# Editing a helical minibinder against archaeal NusA

A methionine on a helix near the target's N terminus lay at the heart of the binding site, surrounded by five side chains of a 64-residue minibinder. The target was the probable transcription termination protein NusA from Archaea, possibly a single domain of it. All structures and binding outcomes described here came from computation, not experiment.

Target sequence: MARVRLSMEDMALIASFDRITGASAVDVVRDDDGERIIFVVRAKQLGKAIGRGGANVKAAADAFGRTIDVVEMAETAEEFVKSALAPARVEDVKIIVHRDGNRVASVTVKTEDRGIAIGRDGRNVARARMLARRHFDLSNVVIA

Starting binder sequence: MSMKEHIEEFLELVKEYFEEFEEYVKKHGGSMSKEELEAYTKKFLEVISDNYEDLLRKLKAVAQ

Predicted starting complex, target first:
Amino acid sequence: MARVRLSMEDMALIASFDRITGASAVDVVRDDDGERIIFVVRAKQLGKAIGRGGANVKAAADAFGRTIDVVEMAETAEEFVKSALAPARVEDVKIIVHRDGNRVASVTVKTEDRGIAIGRDGRNVARARMLARRHFDLSNVVIA
Amino acid sequence: MSMKEHIEEFLELVKEYFEEFEEYVKKHGGSMSKEELEAYTKKFLEVISDNYEDLLRKLKAVAQ
């Protein structure tokens, strides 16, 4: 579908993040409370964005004065949902297309990782839902 | 839908991005270091390039 539209302020944040980490982000989202910034990086760049021992993402967090989440972009909705639910270990993702055209990801995670996938107060799965809607037009992400 | 419609959407998007980029640089460029401005401009061009790649995919799909 359509690529996410970036504001010029978003591009400035991304440019700073890219300089600090050496990665190339394609999107940035701020939480409503202002505590957290989420960067979506190009495929195969998660390791560079994090850096050895987390050095790069820590440097970014220090520079922005905020908690930084990094999510890796993917070419398919299935792989993107898996990336968005990290560090939960996803076993399977099924994209269900309803008669009205709505698309829902049904996710199976390792049983011991259900808590990680949902996150405190549902925060991790809420982040995954928002990003999946934003980048892949998924109506929902459901942990089976 | 059509090749023409896809091209027109792309050109309008580029025009809007360029106008916004110009306005941002006018407003903030004086407070940016040379290195910051270069990084910002590089990111702007990458965003345009990404959208051009999206156009190419759409045109290939319509041509088939």

That methionine, Met11, formed a hydrophobic patch with the target's Met8 and Ala12, bordered by its charged Arg3, Arg5, Asp18 and Arg42. The binder's first helix mainly faced Arg5 and Met8, while its second crossed Met11 and extended to Arg3. Each candidate carried one edit to the running best and was compared with it.

## The Arg3 edge and the binder surface away from the target

Changing the binder's asparagine 51 to aspartate produced a far poorer predicted binder. Asn51, on the second helix, had only grazed target Arg3, whereas Asp51 formed a salt bridge with it. However, binder Asp54 lost its own bridge to Arg3, and Asp50 stopped packing against it. The new carboxylate may have competed with its neighbours for the same arginine, and the edit was dropped.

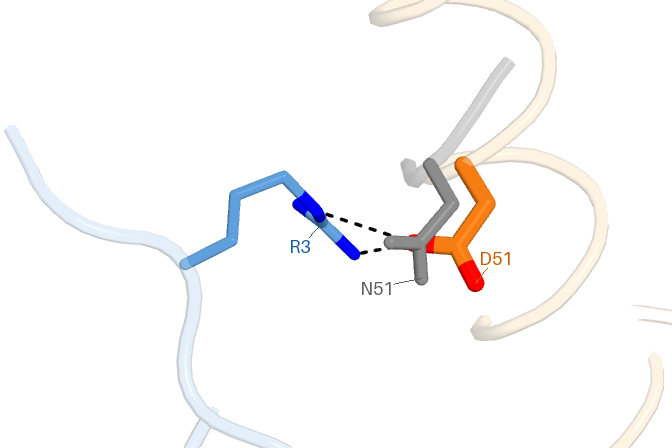
Asparagine 51 to aspartate beside target Arg3, with the old side chain in gray, the new one in orange and the target in blue. These views use one predicted model apiece and draw its polar contacts as dashes; the discussion ignores those that don't recur across predictions.

The candidate that changed glutamate 22 to lysine was predicted to bind better. Neither side chain at this first-helix position kept a steady contact with the target, although binder Phe44 gained packing against target Met8. The charge reversal may have acted indirectly, but the contacts did not establish how. This candidate became the running best.

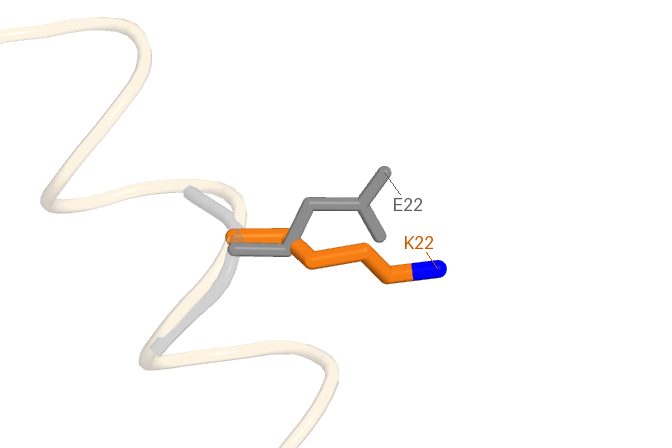
Glutamate 22 to lysine, with no target residue near enough to be drawn.

Repeated with Lys22 in place, asparagine 51 to aspartate was predicted to diminish binding. Asp51 again turned a marginal contact with target Arg3 into a salt bridge, while the Asp54 bridge and the Asp50 packing disappeared. The repetition suggested that a new ion pair can displace more than it adds.

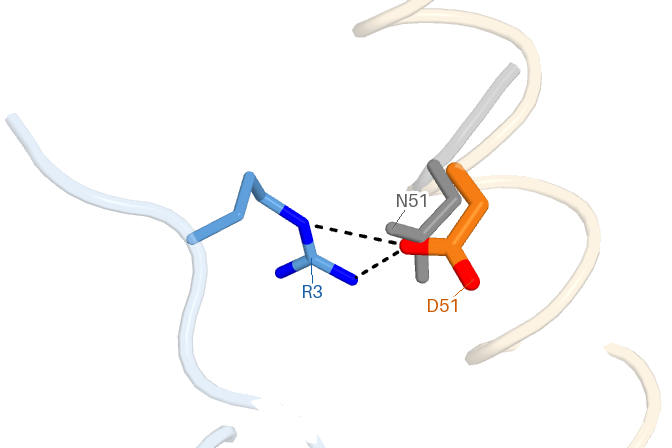
Asparagine 51 to aspartate in the Lys22 design, shown with target Arg3.

## Met11 and its flanks

Editing valine 47 to isoleucine left predicted binding about the same. Val47, on the second helix, rested against target Met11, and the larger isoleucine reached target Leu6 as well. Binder Lys43 meanwhile lost its packing against Met11, so gain and loss may have cancelled. Valine was retained.

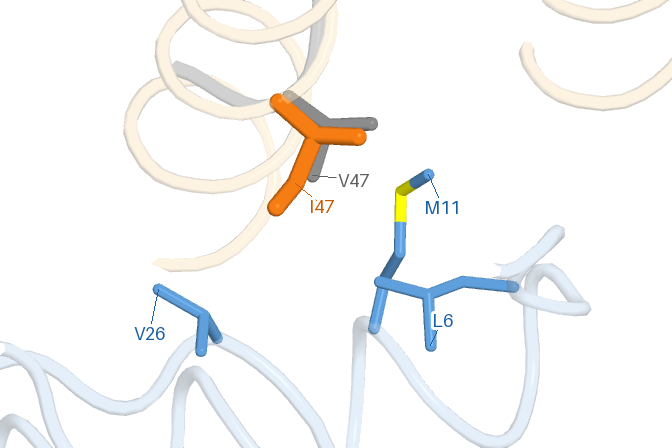
Valine 47 to isoleucine among target Leu6, Met11 and Val26.

With lysine 43 changed to leucine, the design was predicted to bind far worse. From the second helix, Lys43 had lain along target Met11, Ile14 and Ala15, formed a salt bridge with Asp18 and hydrogen-bonded to the backbone of Ala25. The leucine candidate could not be placed reliably on the target, so its contacts were unknown. Leucine offers hydrocarbon surface but no charged amine, and the loss of that polar anchor was a plausible cause.

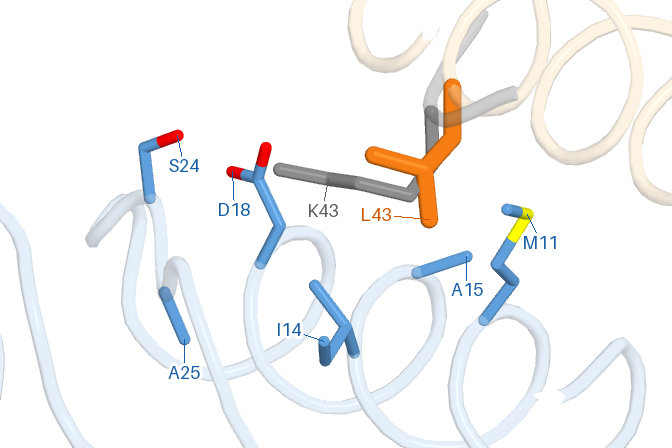
Lysine 43 to leucine, with target Met11, Ile14, Ala15, Asp18, Ser24 and Ala25.

## The charged rim

Converting glutamate 16 to glutamine made little difference to predicted binding. Glu16, on the first helix, formed a salt bridge with target Arg5, which the neutral glutamine only brushed. That bridge therefore seemed dispensable, perhaps because binder Glu20 also paired with Arg5. The running best kept its glutamate.

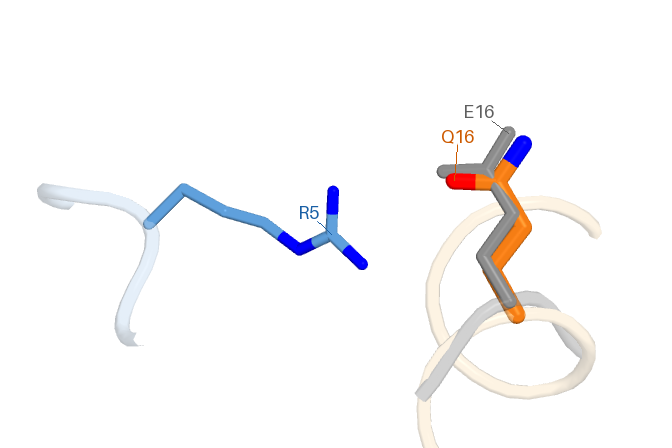
Glutamate 16 to glutamine next to target Arg5.

The edit of glutamate 46 to phenylalanine was predicted to diminish binding sharply. Glu46, on the second helix, sat near the like charge of target Asp18, but the ring that replaced it found no steady partner. Packing was also lost between binder Lys43 and target Met11, and between binder Asp50 and target Arg3. One helical turn from Lys43, the glutamate may have helped position that lysine despite the apparent repulsion.

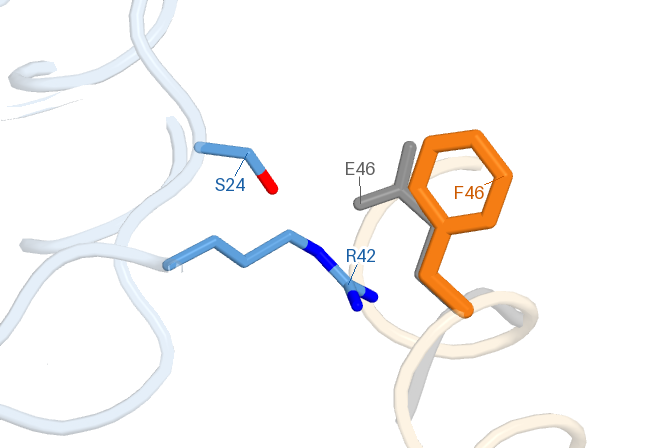
Glutamate 46 to phenylalanine, shown with target Ser24 and Arg42.

Changing aspartate 50 to asparagine gave a much poorer predicted binder. Asp50, on the second helix, had packed against target Arg3 and formed a salt bridge with target Arg42, whereas Asn50 made only glancing contact with either. Because the two side chains are nearly the same size, the result pointed to the negative charge as the important feature.

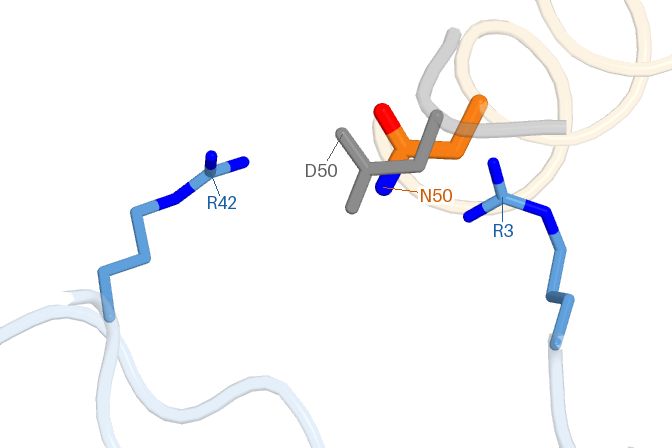
Aspartate 50 to asparagine with target Arg3 and Arg42.

Predicted binding was essentially unchanged by editing arginine 57 to glutamate. Arg57, late in the second helix, had placed a positive charge near target Arg3. Glutamate removed that pairing but formed no lasting contact of its own, suggesting a position too peripheral to matter much. The edit was not carried forward.

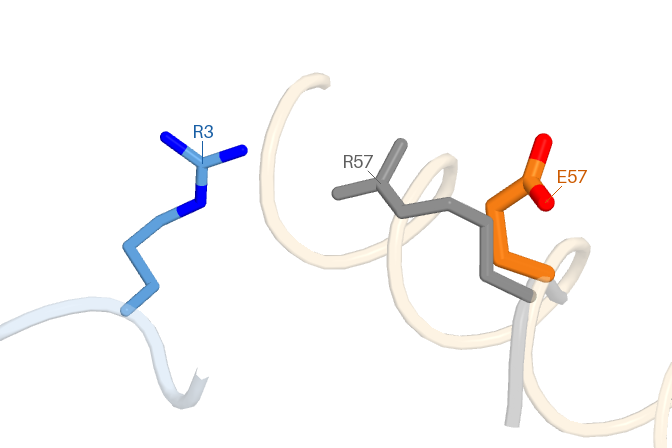
Arginine 57 to glutamate, shown with target Arg3.

A candidate changing leucine 13 to arginine was predicted to bind worse. Leu13, on the first helix, packed against target Arg5. Arg13 kept that packing and added a hydrogen bond to the backbone of target Val4, but it brought a positive charge close to Arg5, and binder Asp54 lost its bridge to target Arg3. These costs apparently outweighed the new bond.

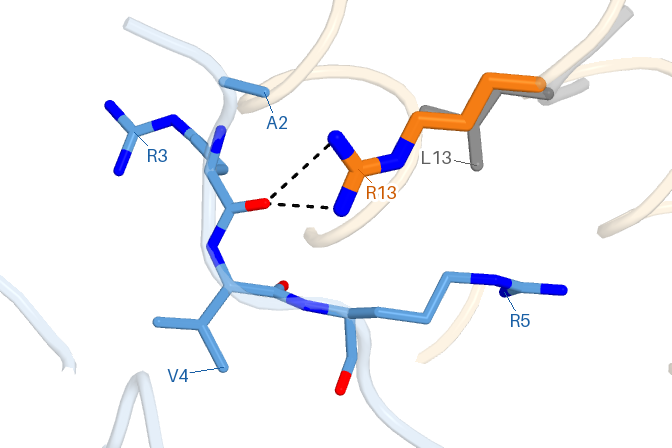
Leucine 13 to arginine alongside target Ala2, Arg3, Val4 and Arg5.

Shortening glutamate 36 to aspartate had no clear effect on predicted binding. Glu36, early in the second helix, scarcely reached target Arg19, while Asp36 formed a salt bridge with it. Ion pairs at the edge of an interface compete with water and often yield little, which may have applied here. Glu36 stayed.

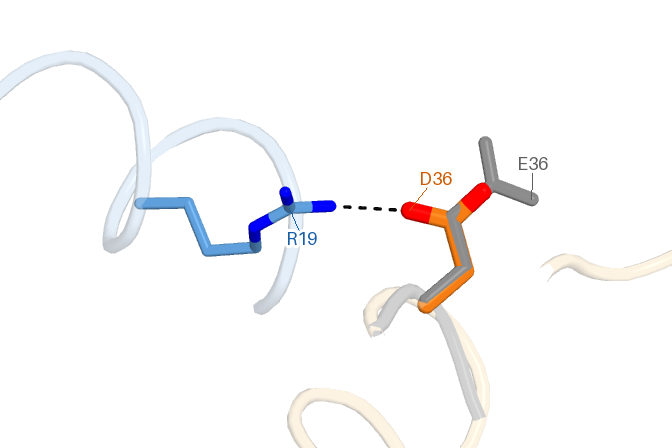
Glutamate 36 to aspartate near target Arg19.

## The first helix against Arg5 and Met8

The change of tyrosine 17 to leucine was predicted to diminish binding greatly. Tyr17 had packed against target Arg5, Met8 and Met11 and hydrogen-bonded to the backbone of Leu6. Leucine, shorter and without a hydroxyl, lost the bond and only skimmed those three residues. Binder Asp50 and Asp54 also lost packing against target Arg3. Both ring and hydroxyl probably contributed, though this edit could not separate them.

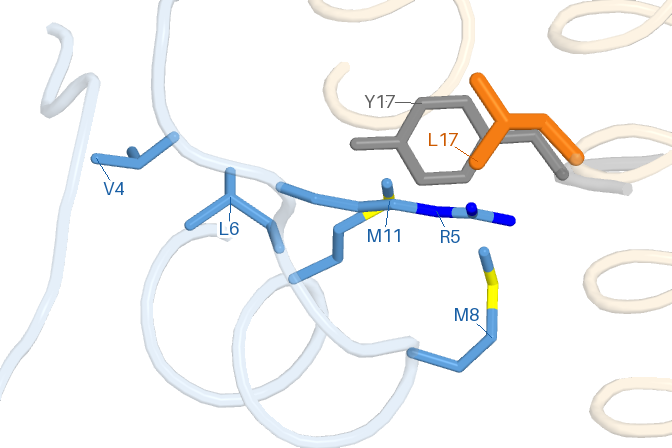
Tyrosine 17 to leucine, with target Val4, Arg5, Leu6, Met8 and Met11.

Editing glutamate 16 to methionine yielded a poorer predicted binder. Met16 packed against target Arg5 in place of the salt bridge, and binder Leu13 lost its contact with that arginine. Since glutamine had given up the same bridge without evident cost, the likelier explanation was that the hydrophobic methionine disturbed the Leu13 contact.

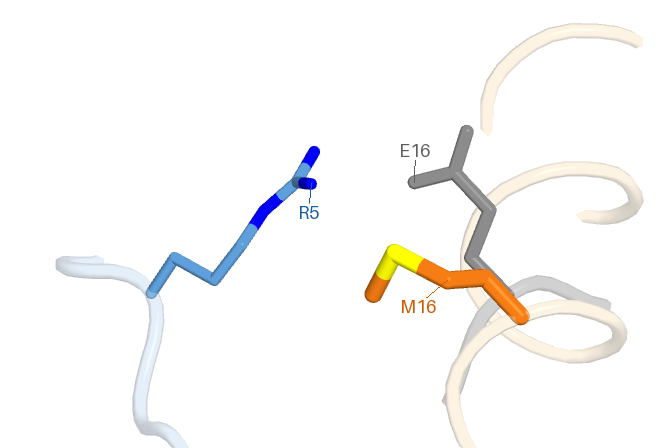
Glutamate 16 to methionine beside target Arg5.

The design was predicted to bind about as well after a change of phenylalanine 21 to serine. Both residues made only slight contact with target Met8, so the large ring appeared to contribute little to the interface. The running best retained Phe21.

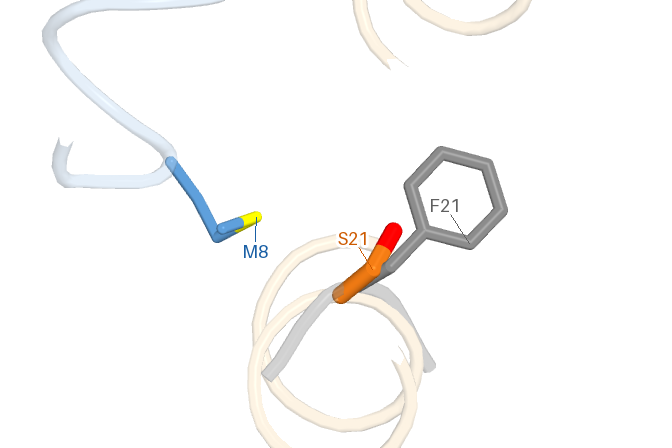
Phenylalanine 21 to serine near target Met8.

## Along the target helix from Met8 to Arg19

Changing alanine 39 to serine neither boosted nor diminished predicted binding appreciably. Ala39, on the second helix, lay at the fringe of target Ala15 and Arg19, and serine added a hydrogen bond to Arg19. As at position 36, a new polar contact with this arginine brought no evident benefit, and the edit was not kept.

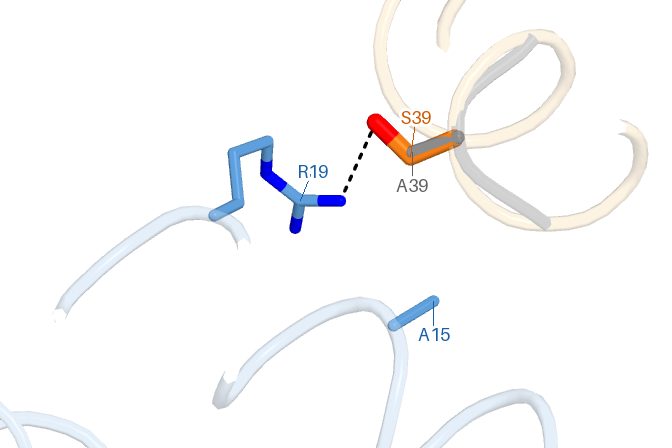
Alanine 39 to serine with target Ala15 and Arg19.

The edit of tyrosine 40 to phenylalanine was predicted to boost binding. Both rings packed from the second helix against target Met8, Met11 and Ala12, so the contacts alone did not explain the gain. Tyr40 had hydrogen-bonded to the Met8 backbone in the starting design, but that bond was absent from the Lys22 design. Removing a hydroxyl with no target partner from a hydrophobic patch may have made the ring easier to bury. This candidate became the running best.

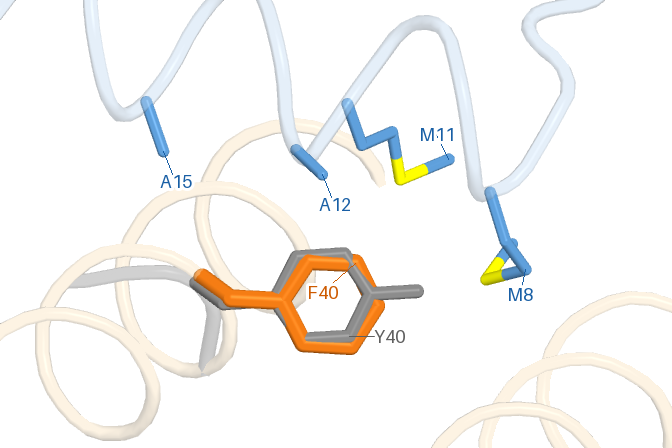
Tyrosine 40 to phenylalanine among target Met8, Met11, Ala12 and Ala15.

Enlarging phenylalanine 21 to tryptophan left predicted binding much as it was. In the Phe40 design, Phe21 packed against target Met8, whereas tryptophan only grazed it, and binder Lys43 lost its packing against target Ala15. Together with the serine result, this suggested a position tolerant of very different sizes. Phenylalanine remained.

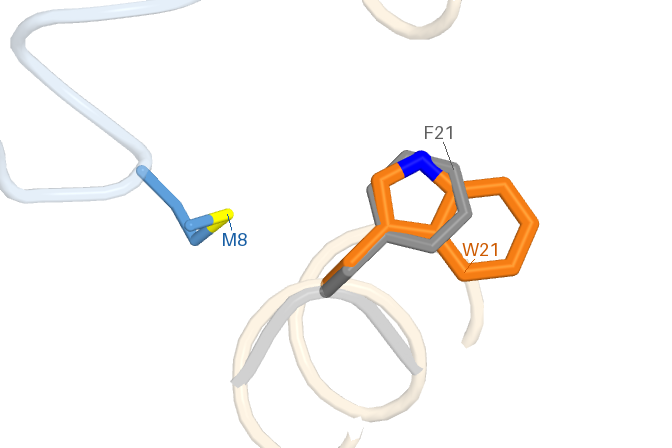
Phenylalanine 21 to tryptophan beside target Met8.

With glutamate 20 changed to isoleucine, the candidate was predicted to bind far worse. Glu20, on the first helix, had formed a salt bridge with target Arg5 and packed against Met8. Ile20 lay against target Ser7 and Met8 but could not make the bridge. Binder Tyr17 lost packing against Arg5 and Met8, as did Phe21 against Met8. New packing of binder Tyr17, Glu23 and Ala39 against target Leu6, Met8 and Ala15, respectively, evidently did not compensate. The glutamate may have held Arg5 in a position that supported the surrounding contacts.

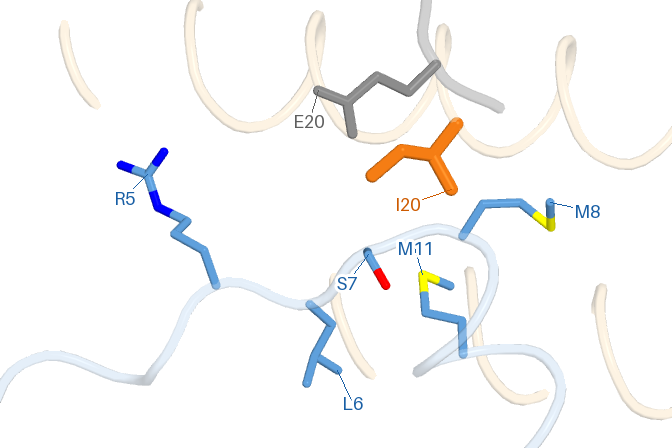
Glutamate 20 to isoleucine, with target Arg5, Leu6, Ser7, Met8 and Met11.

## The interface as a whole

The best design overall carried two edits, glutamate 22 to lysine and tyrosine 40 to phenylalanine. It was a far better predicted binder than the starting design, and its interface was modelled with confidence.

Final binder sequence: MSMKEHIEEFLELVKEYFEEFKEYVKKHGGSMSKEELEAFTKKFLEVISDNYEDLLRKLKAVAQ

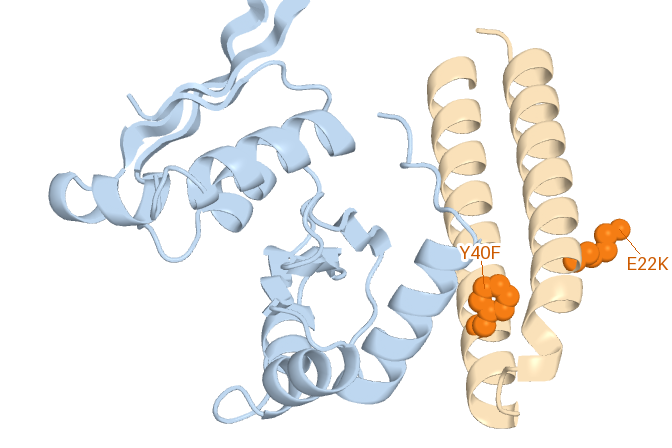
The final complex, with the target in pale blue, the binder in pale orange and the edited side chains Lys22 and Phe40 as orange spheres.

The predictions favored an aromatic and hydrophobic cover over target Met8 and Met11. This meant tyrosine at binder position 17, where it could also bond to the target backbone, and phenylalanine at 40, with Tyr24, Phe44 and Val47 adding to the packing. Around that core they favored three charged anchors on the binder: Glu20 for target Arg5, Lys43 for target Asp18, and Asp50 for target Arg42. They also preferred lysine to glutamate at 22 and glutamate to phenylalanine at 46, probably for indirect reasons. Positions 21, 36, 39, 47 and 57 tolerated the edits tried, and 16 accepted glutamine.

The predictions disfavored removing an anchor's charge, shrinking Tyr17 to leucine, placing arginine at 13 or methionine at 16 beside target Arg5, and adding a competing carboxylate at 51 near target Arg3. Overall, they favored preserving the existing network of contacts over adding a new one at a neighbour's expense.